# Designing a minibinder for a cytochrome c domain

How can a small helical protein grip a surface where flexible methionines and other oily side chains lie among polar groups? Covering the oily parts releases water, but burying a polar group without a partner costs energy. The target here is a cytochrome c domain-containing protein from Gammaproteobacteria, possibly a single domain, and the binder has 63 residues.

Target: MYNFRLVMMKKYVLAVFFVTTMSFSLSALSETSAGEGEAMYQALGCSSCHGKDGHSEDDNYPSLAGRSSDWIVQQLEAFQSGERENPVMSAMAPMSEGFERVIADYLSSLEL

Starting binder: DEKAMVAEMKAKMKELRKLYIRILQQLPSGQARKLALKAIQEIVEEHLKDFLKNMKPQAKDNL

Co-folded model of the target and the binder:
């Protein structure tokens, strides 16, 4: 039974040593992967309005690709709090709760 | 009426968010997770389509 925890600890130590460059600990706690953000952006339905690559094809929805990560987080939080209102985004923004930075970092990494 | 529709959609999205989190917690990275997340995406898009149909979709906001 405790072997699972011991195996997890050994796996953690090996993973850190494997990276050698100390970067692997980032993936253990940080989720700044662009792939994670892209998957979340699509799965939470953002791409349906804002475009697959953050380039909207509909004037009703702004393109988000290349926008400041801080700005995107701020807008998502504003919709969640009611400070900014839009019937669609006010209904959808809660879907991103807890994932704002991951989504925003992905979008910010995209070419304008 | 619009407020009620927004509140209902919001509740649906919060429920789907919980399912999304559960999928990430219970399914390791791989094809099973990918298929489950795609199913979530399709459900979200279906609800979004119905929601927009019942709204005034040409009501452009100054986004």
């Amino acid at each position: 039974m405790y072997n699972f925890r011991l195996v997890m600890m050994k796996k953690y130590v090996l993973a850190v040593f494997f990276v050698t460059t100390m970067s692997f600990s980032l993936s253990a706690l940080s989720e700044t992967s662009a792939g994670e953000g892209e998957a979340m952006y699509q799965a939470l339905g953002c791409s349906s309005c804002h475009g697959k690559d953050g380039h909207s094809e509909d004037d009703n929805y702004p393109s988000l690709a290349g926008r400041s990560s801080d700005w995107i987080v701020q807008q998502l939080e504003a919709f969640q709090s009611g400070e900014r209102e839009n019937p669609v985004m006010s209904a959808m923004a809660p879907m991103s709760e807890g994932f704002e930075r991951v989504i925003a970092d992905y979008l910010s990494s995209l070419e304008l | 009426d619009e407020k009620a529709m927004v509140a209902e959609m919001k509740a649906k999205m919060k429920e789907l968010r919980k399912l999304y989190i559960r999928i990430l917690q219970q399914l390791p990275s791989g094809q099973a997770r990918k298929l489950a997340l795609k199913a979530i995406q399709e459900i979200v898009e279906e609800h979004l389509k119905d929601f927009l149909k019942n709204m005034k979709p040409q009501a452009k906001d100054n986004l």

All structures and binding effects come from computation, and none has been tested experimentally. Each mutant is compared with the parent sequence, the best design so far. Residues belong to the binder unless marked as the target's.

## 1. M13R/Y20T/L48D

In helix 1, M13 touches target M92 and M95, and Y20 covers target M40, A43, L44 and F99. L48, in helix 2, meets target M92. What happens when all three become more polar?

Result: Predicted binding is sharply reduced, and no reliable placement emerges. Lost hydrophobic contact is a plausible cause, though the edits cannot be judged separately.

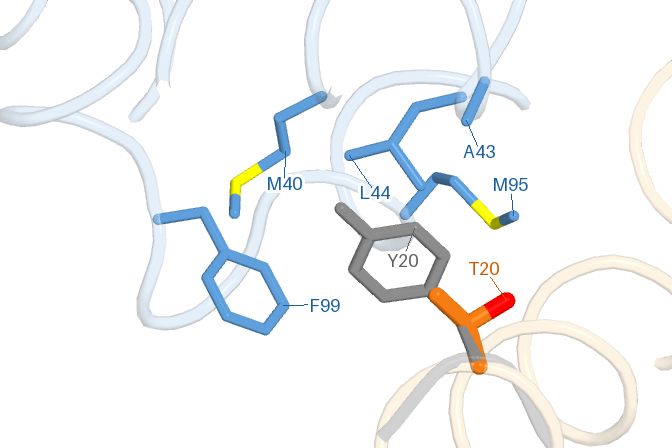
Y20T overlaid on the parent pose near target M40, A43, L44, M95 and F99, with the old side chain gray, the new orange and target residues blue. These views use one predicted model apiece and draw its polar contacts as dashes; only those that persist from model to model count as bonds in the text.

## 2. K14S/L16Y/D61E

K14 and L16, in helix 1, touch target P94 and M95 respectively, while loop residue D61 meets target N86. How does this combination fare?

Result: Predicted affinity decreases. S14 and E61 lack steady partners, Y16 only grazes target M95, and Y20 leaves target F99. These losses may outweigh new contacts from K10 and V44.

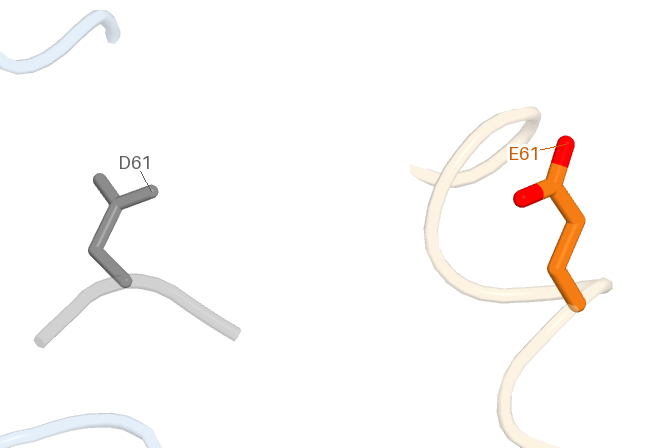
D61E, with the old binder overlaid on the new pose and no target residue close enough to draw.

## 3. Q41L

Q41, in helix 2, lies against target Q42 and A43. Can leucine replace its amide?

Result: The calculation strongly disfavors this mutant and finds no dependable binding arrangement. The position may need a polar tip beside the target's backbone.

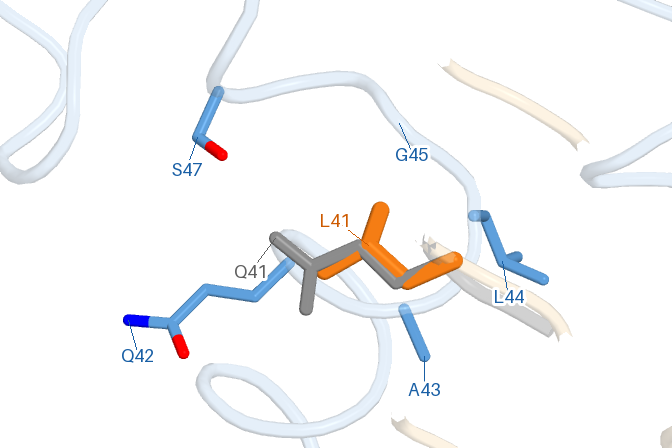
Q41L overlaid on the parent pose near target Q42, A43, L44, G45 and S47.

## 4. V6T/I21R/Q41N

In helix 1, V6 touches target P87 and A91, and I21 touches target F99. Q41 adjoins target Q42 and A43. What do these polar replacements do?

Result: Predicted binding is reduced. Yet T6 hydrogen-bonds to the backbone of target P87, N41 does likewise with target Q42 and A43, and R21 still reaches target F99. The contacts do not explain the decline.

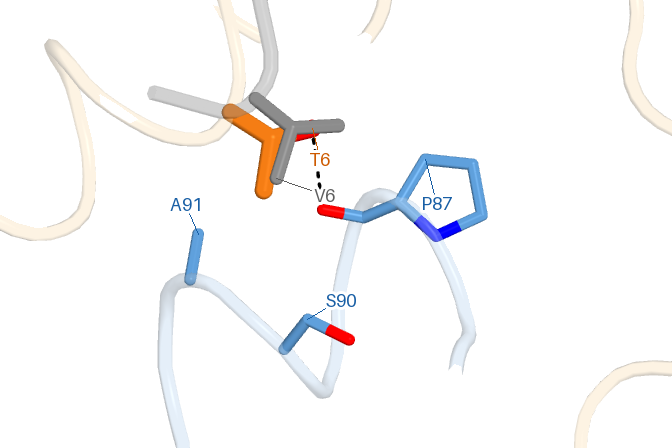
V6T beside target P87, S90 and A91.

## 5. V6T/E45D/L48Y

V6 meets target P87 and A91. In helix 2, E45 grazes target S48 and L48 touches target M92. Is there room for threonine, a shorter acid and an aromatic ring?

Result: Predicted affinity decreases steeply, leaving the placement uncertain. Tyrosine may fit poorly against target M92, but its effect is not isolated.

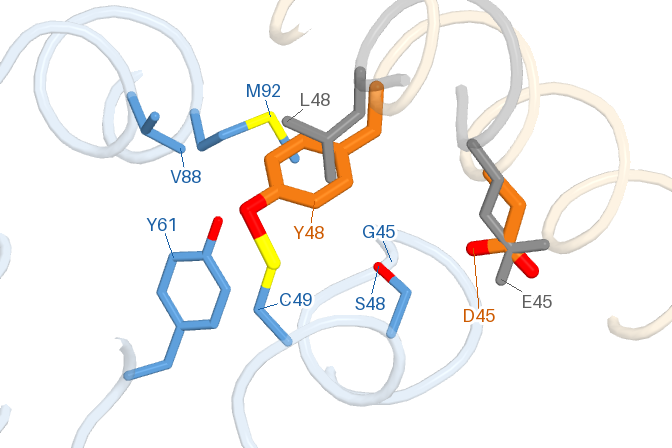
L48Y and E45D near target G45, S48, C49, Y61, V88 and M92.

## 6. Q41K/E45R/L48N

These helix 2 residues face target Q42 and A43, S48, and M92, respectively. How does the interface respond to two positive charges and an amide?

Result: The mutant is heavily disfavored by the calculation, with no trustworthy pose. Every replacement of L48 so far adds polarity, suggesting a hydrophobic preference, although each comes with other edits.

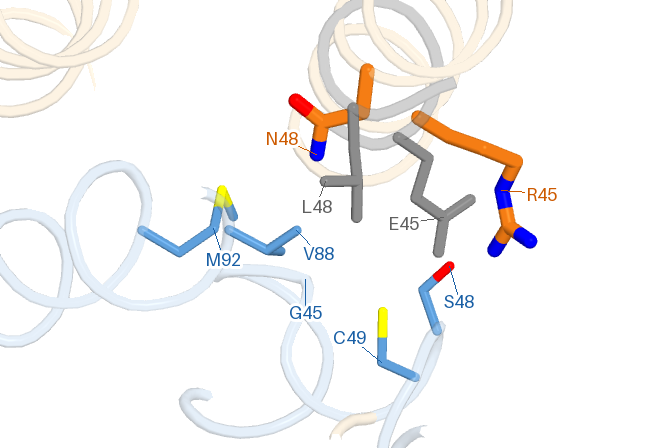
L48N and E45R overlaid on the parent pose near target G45, S48, C49, V88 and M92.

## 7. Y20L

Y20 spans target M40, A43, L44 and F99. What changes with a smaller, nonpolar side chain?

Result: Predicted binding is improved, and this mutant becomes the parent sequence. L20 keeps target M40 and F99, L24 now reaches both, and L37 gains target M40. Removing the ring may let neighboring leucines close around this oily patch.

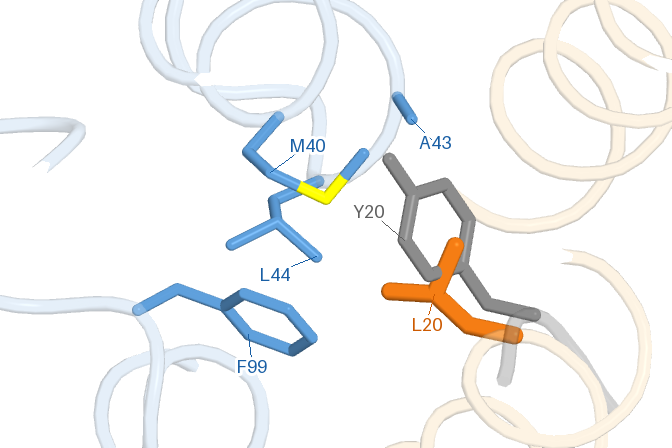
Y20L beside target M40, A43, L44 and F99.

## 8. F51H

F51, in helix 2, rests against target P87, V88 and A91. Can a polar ring do its job?

Result: Predicted binding is essentially unchanged, so the parent sequence stays. H51 trades those contacts for a hydrogen bond to the backbone of target P87, apparently an even exchange.

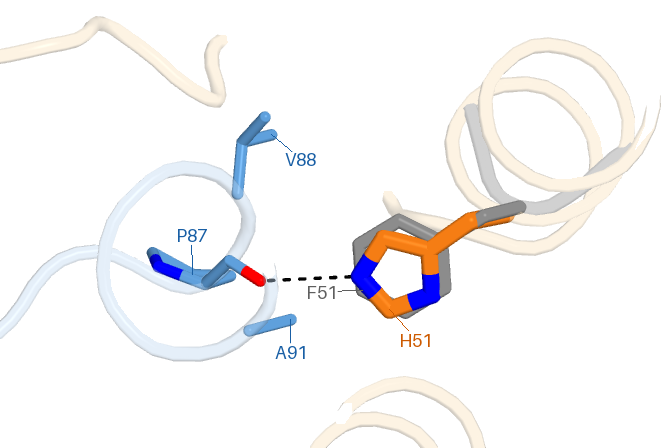
F51H beside target P87, V88 and A91.

## 9. L20Q

L20 sits against target M40 and F99. Does glutamine, similar in size, serve here?

Result: A large decrease in predicted affinity follows. Q20 only skims target M40, A43, L44 and M95, while L37 loses target M40 and A43. The patch seems to need hydrophobic bulk, which leucine and tyrosine supply better than glutamine or threonine.

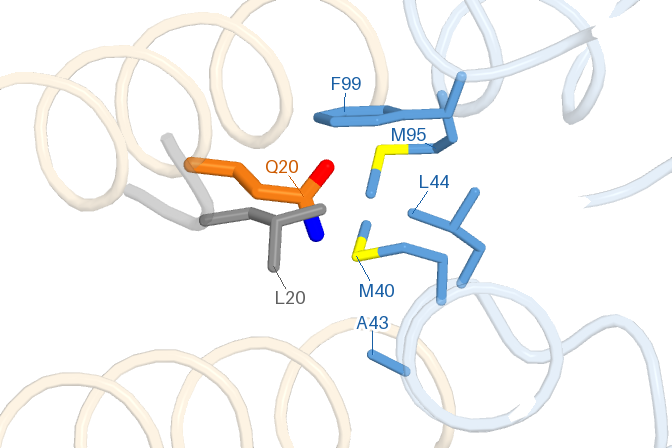
L20Q near target M40, A43, L44, M95 and F99.

## 10. E2P

E2, at the start of helix 1, touches target P87. What does proline do here?

Result: Predicted affinity holds about level, and the edit is not kept. P2 has no lasting target contact, so the glutamate's contribution is probably small.

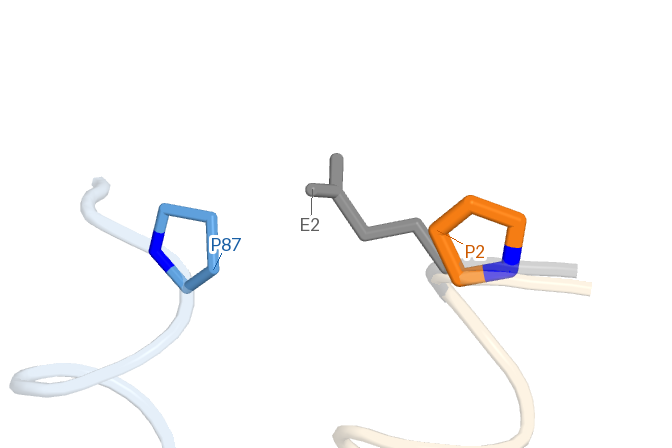
E2P near target P87.

## 11. I21M/L24F/E45R

In helix 1, I21 touches target F99, and L24 touches target M40 and F99. E45 meets target S48. How do longer or bulkier side chains fit?

Result: The calculation disfavors the mutant, and the binder shifts. M21 keeps target F99, but F24 loses it, R45 has no steady partner, and L37 leaves target A43. Added bulk may disturb the leucine cluster.

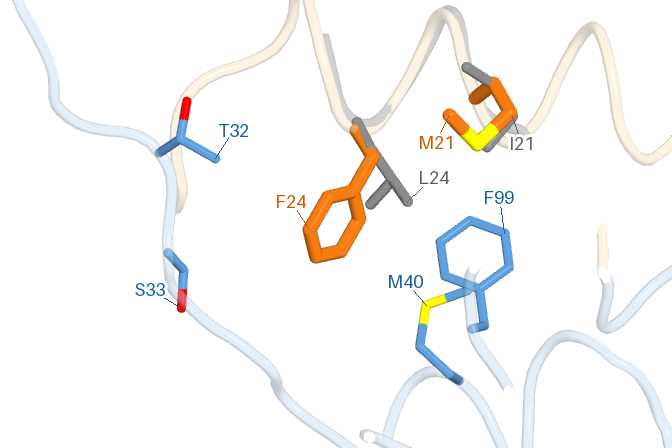
L24F and I21M near target T32, S33, M40 and F99, with the old binder overlaid on the new pose.

## 12. R17E/G30Y/K60M

R17, in helix 1, touches target M95 and E97 and hydrogen-bonds to the latter's backbone. In the loops, G30 has no steady partner and K60 meets target N60. What follows from changing all three?

Result: Predicted binding is greatly reduced, with no credible placement. Glutamate cannot donate arginine's hydrogen bond and may repel target E97, though the loop edits could also contribute.

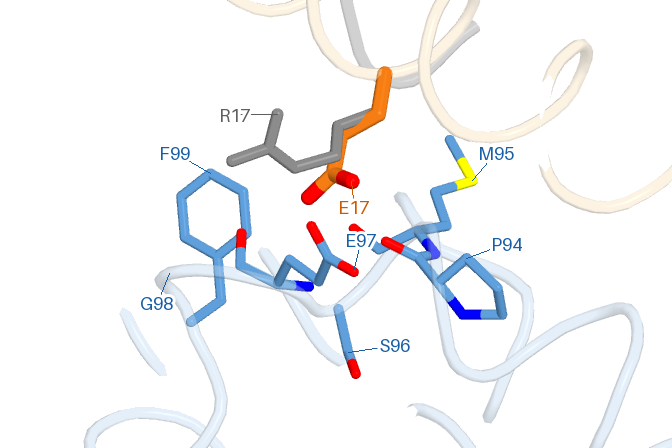
R17E overlaid on the parent pose near target P94, M95, S96, E97, G98 and F99.

## 13. M9L/R17K/L52F

M9, in helix 1, touches target A91, R17 engages target M95 and E97, and L52, in helix 2, meets target V88. Are chemically similar residues interchangeable here?

Result: Predicted affinity decreases. L9 and F52 keep their partners, and K17 hydrogen-bonds to the backbone of target P94 and E97. However, E2, V6 and K10 lose target P87, A91 and P94 respectively, suggesting that helix 1 sits less snugly.

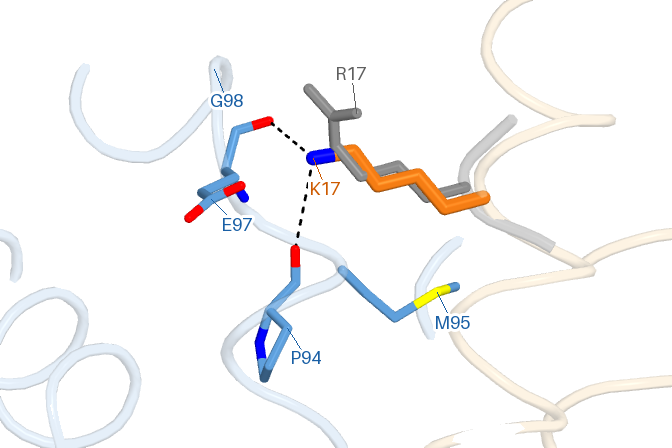
R17K beside target P94, M95, E97 and G98.

## 14. K60E

K60, in the binder's tail, touches target N60. Does reversing its charge matter?

Result: The calculation shows no clear preference, and the parent sequence is retained. E60 makes no persistent contact, so this interaction looks dispensable.

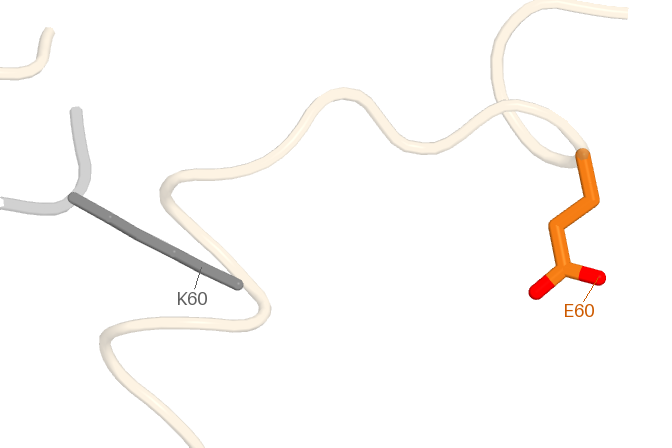
K60E, with the old binder overlaid on the new pose and no target residue close enough to draw.

## 15. D1S/F51H/M55L

D1, at the N-terminus, has no steady partner. In helix 2, F51 touches target P87, V88 and A91, and M55 touches target P87. How do these edits behave together?

Result: Predicted affinity increases, and all three enter the parent sequence. S1 stays free, H51 hydrogen-bonds to the backbone of target P87, and L55 rests against that proline. F51H alone is neutral, so the gain presumably involves the other edits, separately or in combination.

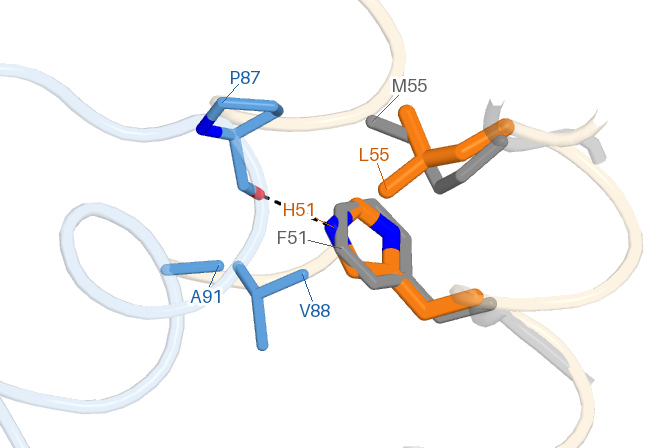
F51H and M55L near target P87, V88 and A91, with the old binder overlaid on the new pose.

## 16. E2K/A32P/L55K

E2 and L55 both touch target P87, while A32, in helix 2, has no regular partner. What do two lysines and a proline bring?

Result: Predicted binding is reduced by a wide margin. K2 and P32 lack steady contacts, and K55 only brushes target P87. Weaker hydrophobic cover may matter, as may proline distorting the helix.

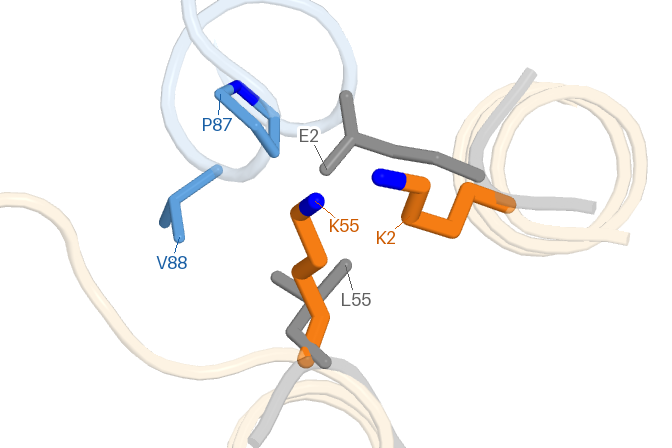
L55K and E2K near target P87 and V88.

## What the predictions favor

The best design carries D1S/Y20L/F51H/M55L. Its predicted binding is greatly improved over the start, and its interface is modeled with confidence.

Final binder: SEKAMVAEMKAKMKELRKLLIRILQQLPSGQARKLALKAIQEIVEEHLKDHLKNLKPQAKDNL

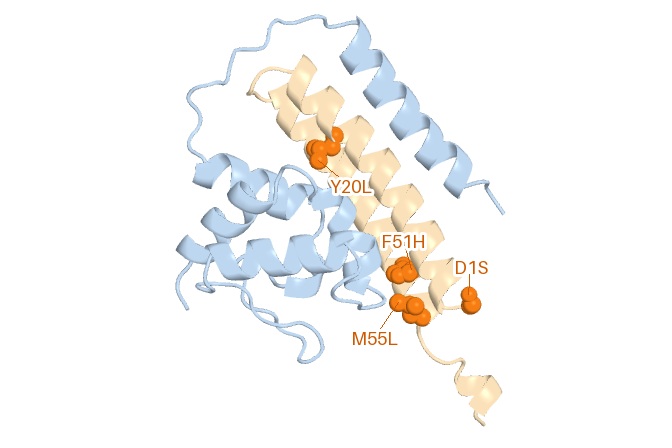
The final complex, with the target pale blue, the binder pale orange and side chains that differ from the start as orange spheres.

The predictions favor compact hydrophobic side chains over target M40 and F99. Leucine at binder position 20 has the most direct support, with I21, L24 and L37 around it. M13, V44 and L48 cover target M92 and M95, while V6, M9, L52 and L55 cover target P87, V88 and A91, although evidence for individual residues there is less direct.

Polar groups appear to suit particular spots: Q41 beside target Q42 and A43, R17 at the backbone of target E97, and H51 at the backbone of target P87, where phenylalanine also serves. Positions 2 and 60 tolerate the single edits tried.

The calculations argue most clearly against glutamine at 20 and leucine at 41. Combined edits also suggest avoiding polar residues at 48, an acid at 17, extra bulk at 24 and lysine at 55.